Q: The target is a bacterial DUF5615 domain-containing protein.

Target sequence: MASVQFQADADLNQAILTGVIRRQPNINFQTATEADLEGLQDSEVLALSARQQRILVTHDRRTMPTEFAEFIVGNQSSGVLIVSRKTALETVIEELILIWSVSTAEEWSNRIAKIPL

Starting minibinder: EEEFLEALLDGEEVEPREVSSDKLIYAFQQDDENVLEIYNGGKVRVVRFVKSRALRRFLLARLAAQ

The predicted pose of the binder on its target:
Amino acid sequence: MASVQFQADADLNQAILTGVIRRQPNINFQTATEADLEGLQDSEVLALSARQQRILVTHDRRTMPTEFAEFIVGNQSSGVLIVSRKTALETVIEELILIWSVSTAEEWSNRIAKIPL
Amino acid sequence: EEEFLEALLDGEEVEPREVSSDKLIYAFQQDDENVLEIYNGGKVRVVRFVKSRALRRFLLARLAAQ
């Protein structure tokens, strides 16, 4: 069973990623810069995240659900989490750590969910 | 279509229906998830929109069991 890993979308509030790693350094959370996501289309971001078996973490609730459904037509995804910009930072950090702590990468295959939980 | 998928993400209940005939996409509710079944060349792909309240309850139960 594989551990959950995350991919930050280019527009994800960096305080989320920083806060997660500060509290649980064992979490593999790739930055958008590390993955060179700037300028990529949503389908390309989904493909990169899927290829690396990472849950994509993004703020895009408007178009990402549609792009995700379109992507699944011919591909498999390792999952997507849609984080509301209105949610307290501490809540987002706690819920990402919870997901990592008690779930497996396989459980997120072709699943999309929102935060806050 | 974007509004419909956002509603699924928010956990709104849906009656079984055909969402797109040209992509053969069907939406329905199963357990605590809204489900899209996507038919592509005889293969079925399943997208699961996990309802947040049920997910939180599930994950917290697992944490308590550790």

A: All structures and binding outcomes here are predictions, with no experiments behind them.

Q: How does L5I rate as a change to the binder?

A: Harmful, by prediction. Leu5, in the binder's first helix, rests against the target's Pro65 and Thr66, and with isoleucine no reliable binding pose emerges. Branching nearer the backbone may fit poorly in this setting. The starting design remains the current lead.

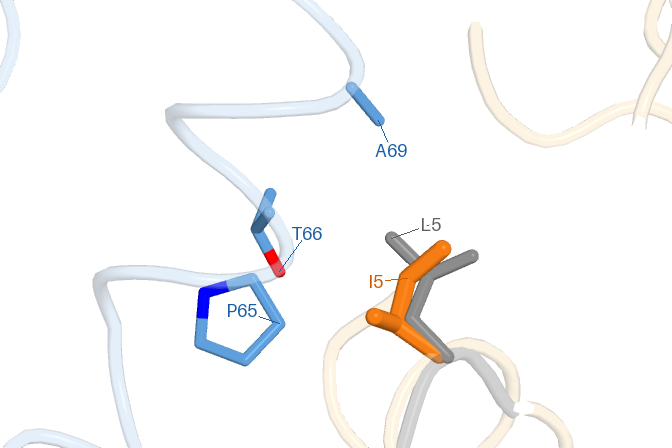
L5I beside target Pro65, Thr66 and Ala69, with the old side chain gray, the new one orange and target residues blue. The close-ups each come from a single predicted structure, whose polar contacts are dashed; only those that persist from model to model count as bonds in the text.

Q: L5I with L55G would impair recognition of the target. True?

A: True, predicted recognition is worse, and the pose is uncertain. Binder Leu55, in the second helix, lies against target Trp108 and Leu117. Glycine removes that side chain, but L5I already hurts alone, so the cost of L55G is unclear.

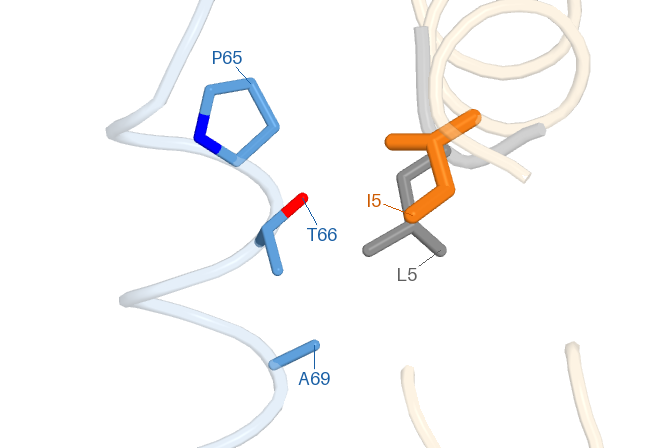
L5I near target Pro65, Thr66 and Ala69.

Q: Could E1T with V47A weaken the interaction?

A: Unlikely; it is predicted to be far stronger, and this design becomes the current lead. Binder Glu1 only grazes target Thr66, and threonine holds no steady contact. On the binder's fourth strand, Val47 touches target Phe68 and Ile72, while alanine keeps only Ile72. A smaller side chain may let the strand settle more comfortably, though neither swap is tested alone.

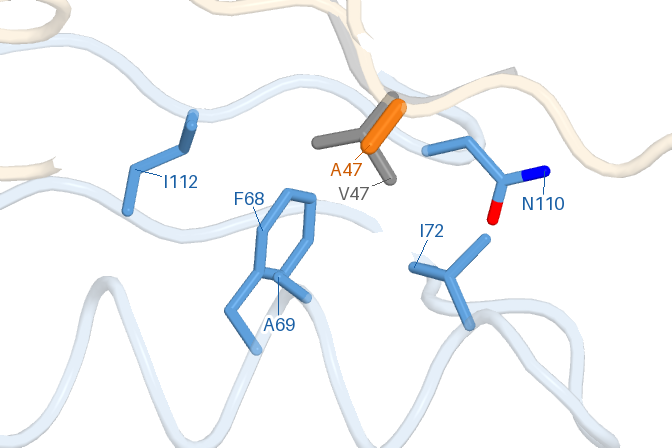
V47A among target Phe68, Ala69, Ile72 and Ile112.

Q: Should the design with E6N and N40I bind worse than the current lead?

A: Yes, far worse in the prediction, with no dependable pose. Binder Glu6 lies along target Arg61 and forms a salt bridge with it, while Asn40, on the binder's third strand, meets target Val73. One swap removes a charge and the other a polar amide, and either could be responsible.

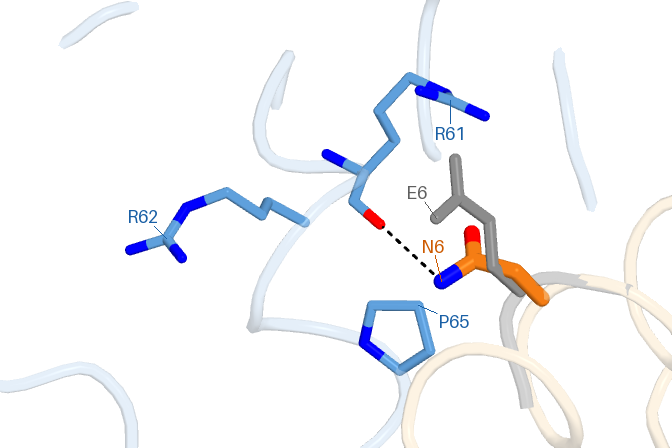
E6N with target Arg61, Arg62 and Pro65.

Q: How would you rate E6Q with L63R?

A: Most likely harmful to computed binding. Binder Gln6 trades the salt bridge with target Arg61 for a hydrogen bond to its backbone. Binder Arg63 still reaches target Leu98 and Val102, as leucine does, but brings a charge to a greasy patch. Both changes plausibly cost something.

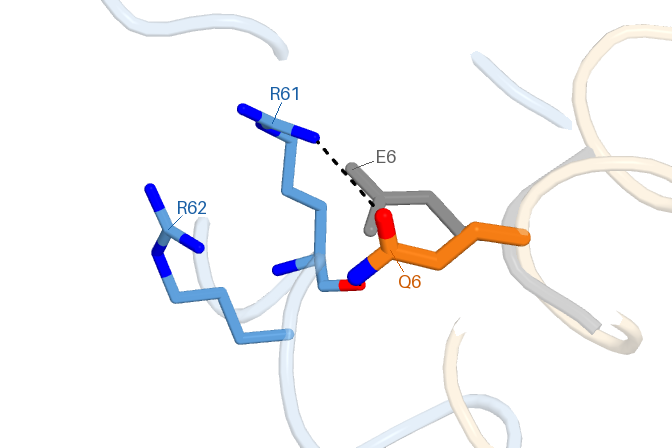
E6Q beside target Arg61 and Arg62.

Q: L5F with L63P would impair recognition. Is that true?

A: Yes, predicted recognition falls sharply, and the binder cannot be placed reliably. Phenylalanine may crowd target Pro65 and Thr66, where binder Leu5 sits. Proline may distort the second helix where binder Leu63 covers target Leu98 and Val102.

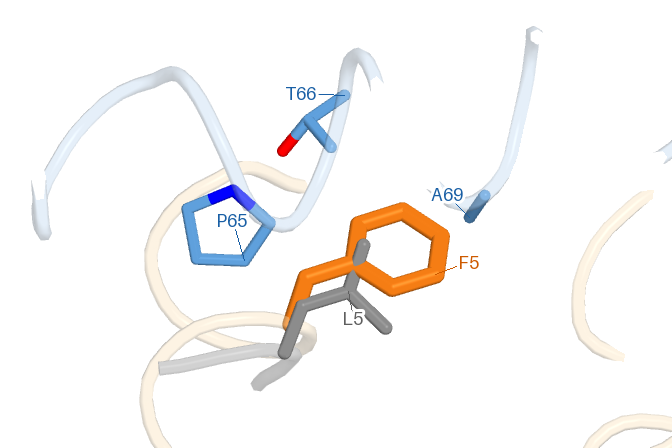
L5F near target Pro65, Thr66 and Ala69.

Q: Could K23R with R62Y weaken the interaction?

A: Yes, it is expected to be far weaker, with no trustworthy pose. The binder's loop residue Lys23 merely brushes target Glu70. Binder Arg62 does more: it leans on target Val102, hydrogen bonds to that backbone and pairs with target Glu107. Tyrosine cannot supply that salt bridge, making it the likelier, though unproven, cause.

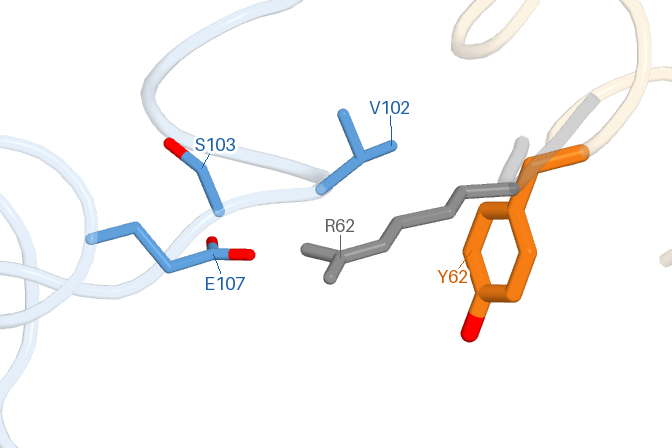
R62Y with target Val102, Ser103 and Glu107.

Q: Would E33W with L60M bind worse than the current lead?

A: Yes, predicted binding is much worse and the pose unresolved. Binder Glu33, on the third strand, forms a salt bridge with target Arg111, which tryptophan cannot replace. Binder Leu60 touches target Leu98, and methionine seems the milder change, but their effects cannot be separated.

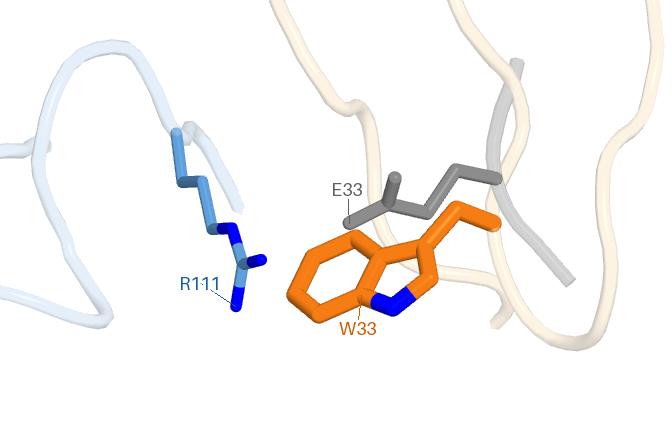
E33W beside target Arg111.

Q: What is your rating of L9Y with R45I?

A: Very harmful, by prediction, leaving no credible pose. Binder Leu9 nestles among target Ile82, Ile112, Ala113 and Lys114, where tyrosine may be too large. Binder Arg45 lies against target Ile72, and isoleucine there gives up both reach and charge.

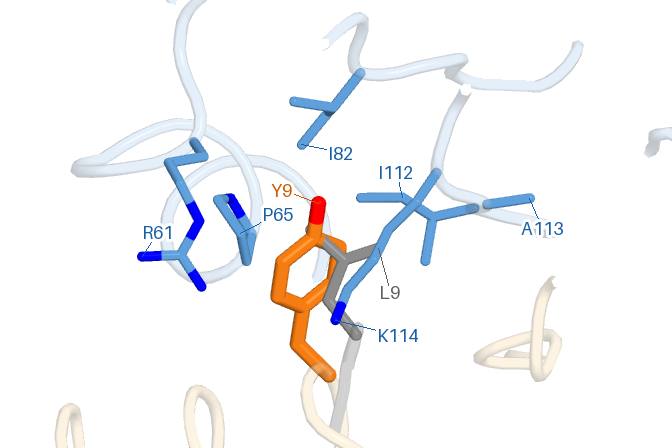
L9Y among target Ile82, Ile112, Ala113 and Lys114.

Q: L5I with E6L would impair recognition. True?

A: Not true; predicted recognition improves, and both swaps join the current lead. Binder Ile5 keeps target Pro65 but lets go of Thr66. Binder Leu6 loses the salt bridge yet still lies along target Arg61, and adds Pro65. Binder Leu9 also gains that proline, while binder Asn40 loses target Val73. A nonpolar cluster around the proline may outweigh the lost charge pair. Since L5I alone hurts the starting design, its effect may depend on its neighbour, or E6L may simply compensate.

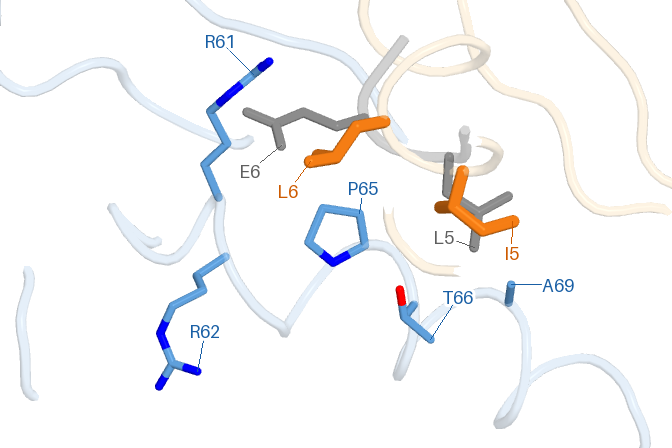
L5I and E6L with target Arg61, Pro65 and Thr66.

Q: Could I5L with V50P weaken the interaction?

A: Yes, the modelled interaction weakens, although binder Leu5 touches target Thr66 and Ala69 as well as Pro65. Binder Val50 shares a backbone hydrogen bond with target Ile112. Proline, lacking an amide hydrogen, loses it while touching target Arg111 and Ala113, which probably loosens the strand pairing. Binder Leu6 and Leu9 also leave target Pro65, and binder Ser52 loses its bond to the backbone of target Lys114.

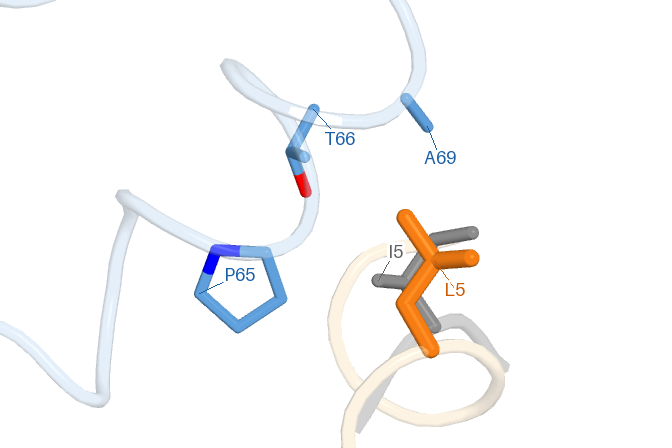
I5L beside target Pro65, Thr66 and Ala69.

Q: Should the K23P design bind worse than the current lead?

A: No, it is predicted to bind better and becomes the current lead. Binder Lys23 has no lasting contact, whereas proline rests on target Val73. Binder Arg45 also gains a hydrogen bond to that valine's backbone and contact with target Gly74. Proline may stiffen the loop while offering a small nonpolar surface.

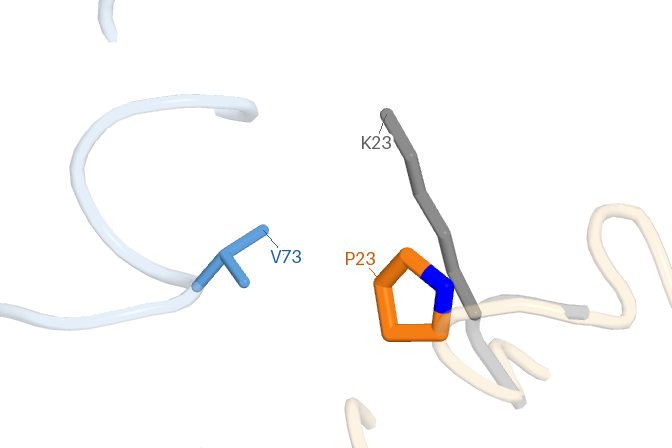
K23P next to target Val73.

Q: How does F49M with R56S rate?

A: Very harmful in the prediction, with no settled pose. Binder Phe49 sits against target Ile112, and binder Arg56 pairs with target Glu95 while touching Leu117. Flexible methionine may replace the ring poorly, and serine is short and uncharged, so either could contribute.

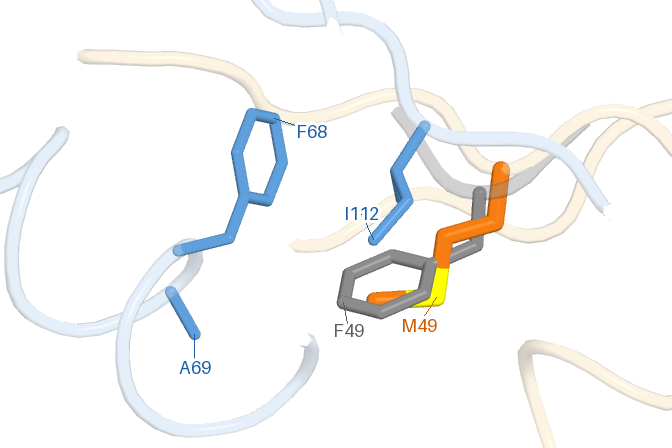
F49M with target Phe68, Ala69 and Ile112.

Q: True or false: L36I with S52V would impair recognition?

A: True, predicted recognition is far poorer and the placement uncertain. Binder Leu36 hardly reaches target Ala69. Binder Ser52 touches target Leu117 and hydrogen bonds to the backbone of target Lys114. Valine has no hydroxyl for such a bond, a plausible cause, though L36I may share the blame.

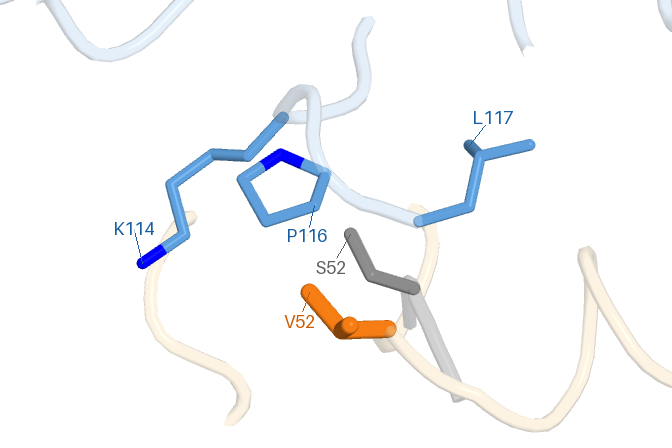
S52V near target Lys114, Pro116 and Leu117.

Q: Could L6Q weaken the interaction?

A: Yes, this swap alone greatly weakens predicted binding and leaves no reliable pose. Binder Leu6 covers target Arg61 and Pro65. Glutamine presumably offers neither leucine's nonpolar fit nor glutamate's charge pairing, consistent with both earlier designs carrying an amide here.

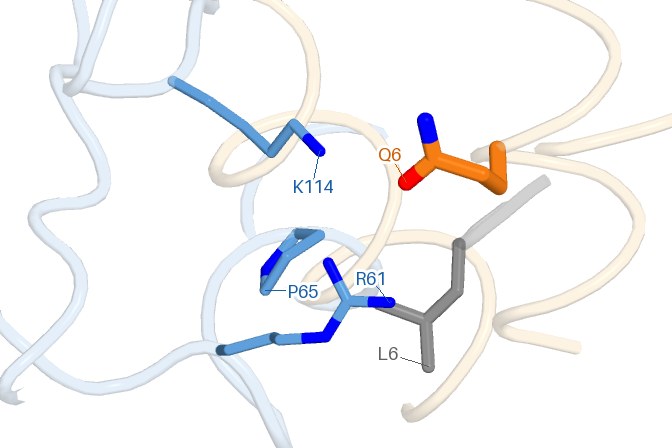
L6Q laid onto the earlier design's pose, with target Arg61, Pro65 and Lys114.

Q: Would A47L with L60I bind worse than the current lead?

A: Yes, far worse by prediction. Binder Leu47 adds target Phe68 and Ala69 to alanine's contact with Ile72, and binder Val50 gains target Ala113. Binder Ile60, however, only skims target Leu98, where leucine sits snugly. Extra contact need not mean a better fit: crowding at position 47 would agree with the V47A result, but the looser helix contact could also matter.

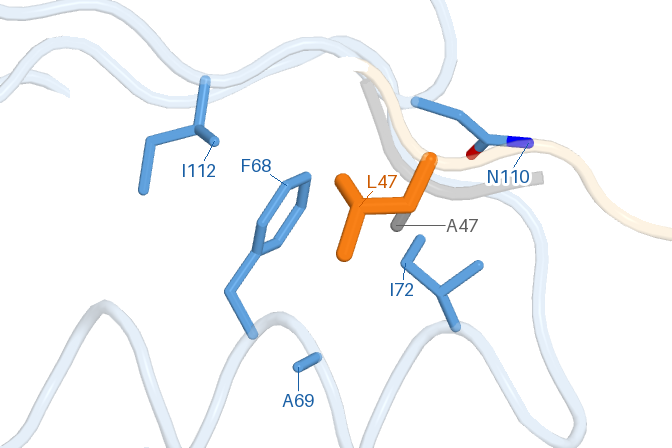
A47L among target Phe68, Ala69, Ile72 and Ile112.

Q: How do you rate I5A with R56N?

A: Very harmful to expected binding. Binder Asn56 loses arginine's hold on target Glu95 and Leu117. Binder Ala5 keeps target Pro65 and adds Thr66, but binder Leu6 and Leu9 slip off that proline, and binder Ser52 loses its hydrogen bond. New contacts from binder Arg57 to target Glu107, Phe58 to target Val102 and Val50 to target Ala113 apparently fail to compensate.

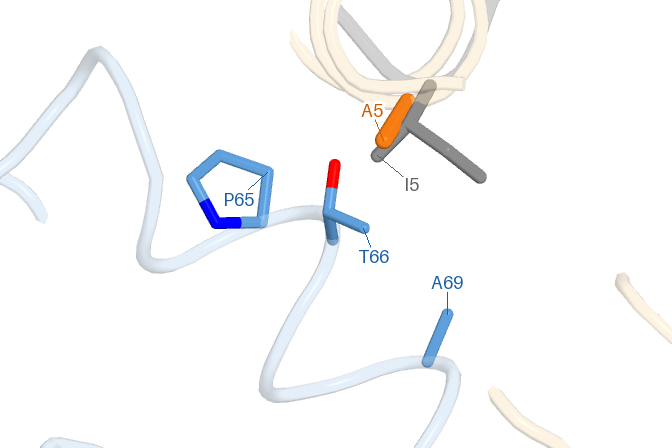
I5A beside target Pro65, Thr66 and Ala69.

Q: R48P with F49V would impair recognition. True?

A: True, predicted recognition suffers badly, with no convincing pose. The backbone of binder Arg48 hydrogen bonds to target Asn110 and Ile112, a pairing proline probably disrupts. Valine also removes the ring that binder Phe49 sets against target Ile112.

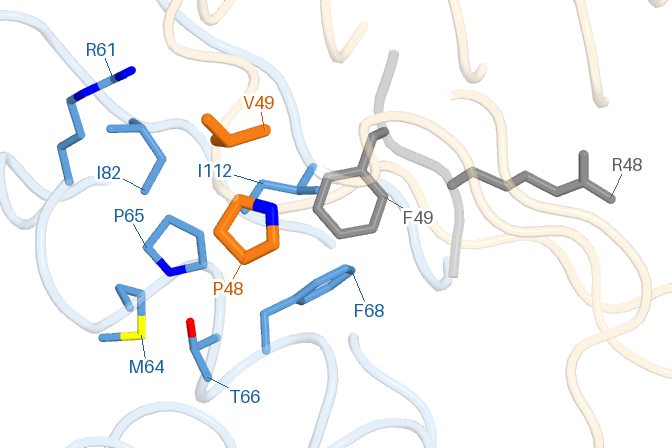
R48P and F49V laid onto the earlier design's pose, with target Pro65, Phe68, Ile82 and Ile112.

Q: Which design comes out best overall?

A: The one carrying E1T, L5I, E6L, K23P and V47A. It is predicted to bind far better than the start, with a confidently modelled interface.

Its sequence: TEEFILALLDGEEVEPREVSSDPLIYAFQQDDENVLEIYNGGKVRVARFVKSRALRRFLLARLAAQ

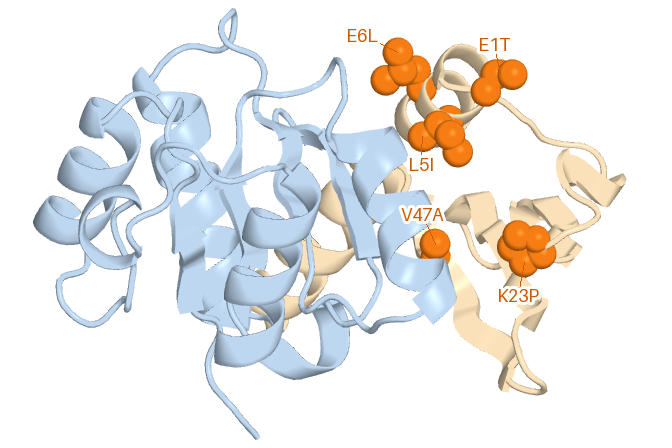
The final complex, with the target pale blue, the binder pale orange and side chains that differ from the start as orange spheres.

Q: What does this target want from a binder?

A: The predictions favor a strand whose backbone, at binder positions 48 and 50, pairs with target Asn110 and Ile112, alongside aromatic Phe49 and small Ala47 on the binder. Nonpolar contacts flank it. Binder Ile5, Leu6 and Leu9 gather around target Pro65, binder Pro23 and Ile38 meet target Val73, and binder leucines 55, 59, 60 and 63 cover the target patch around Leu98, Val102 and Trp108.

They also favor keeping the binder's polar anchors: Asp10 with target Arg61 and Lys114, Glu33 with target Arg111, Arg56 with target Glu95, Arg62 with target Glu107, and the Ser52 bond to the target's backbone.

In the binder, they disfavor proline at 48, 50 or 63, an amide at 6, aromatic rings at 5 or 9, and bulk at 47. Most of those warnings come from paired swaps, so the clearest single-position preferences are leucine over glutamine at 6 and proline over lysine at 23.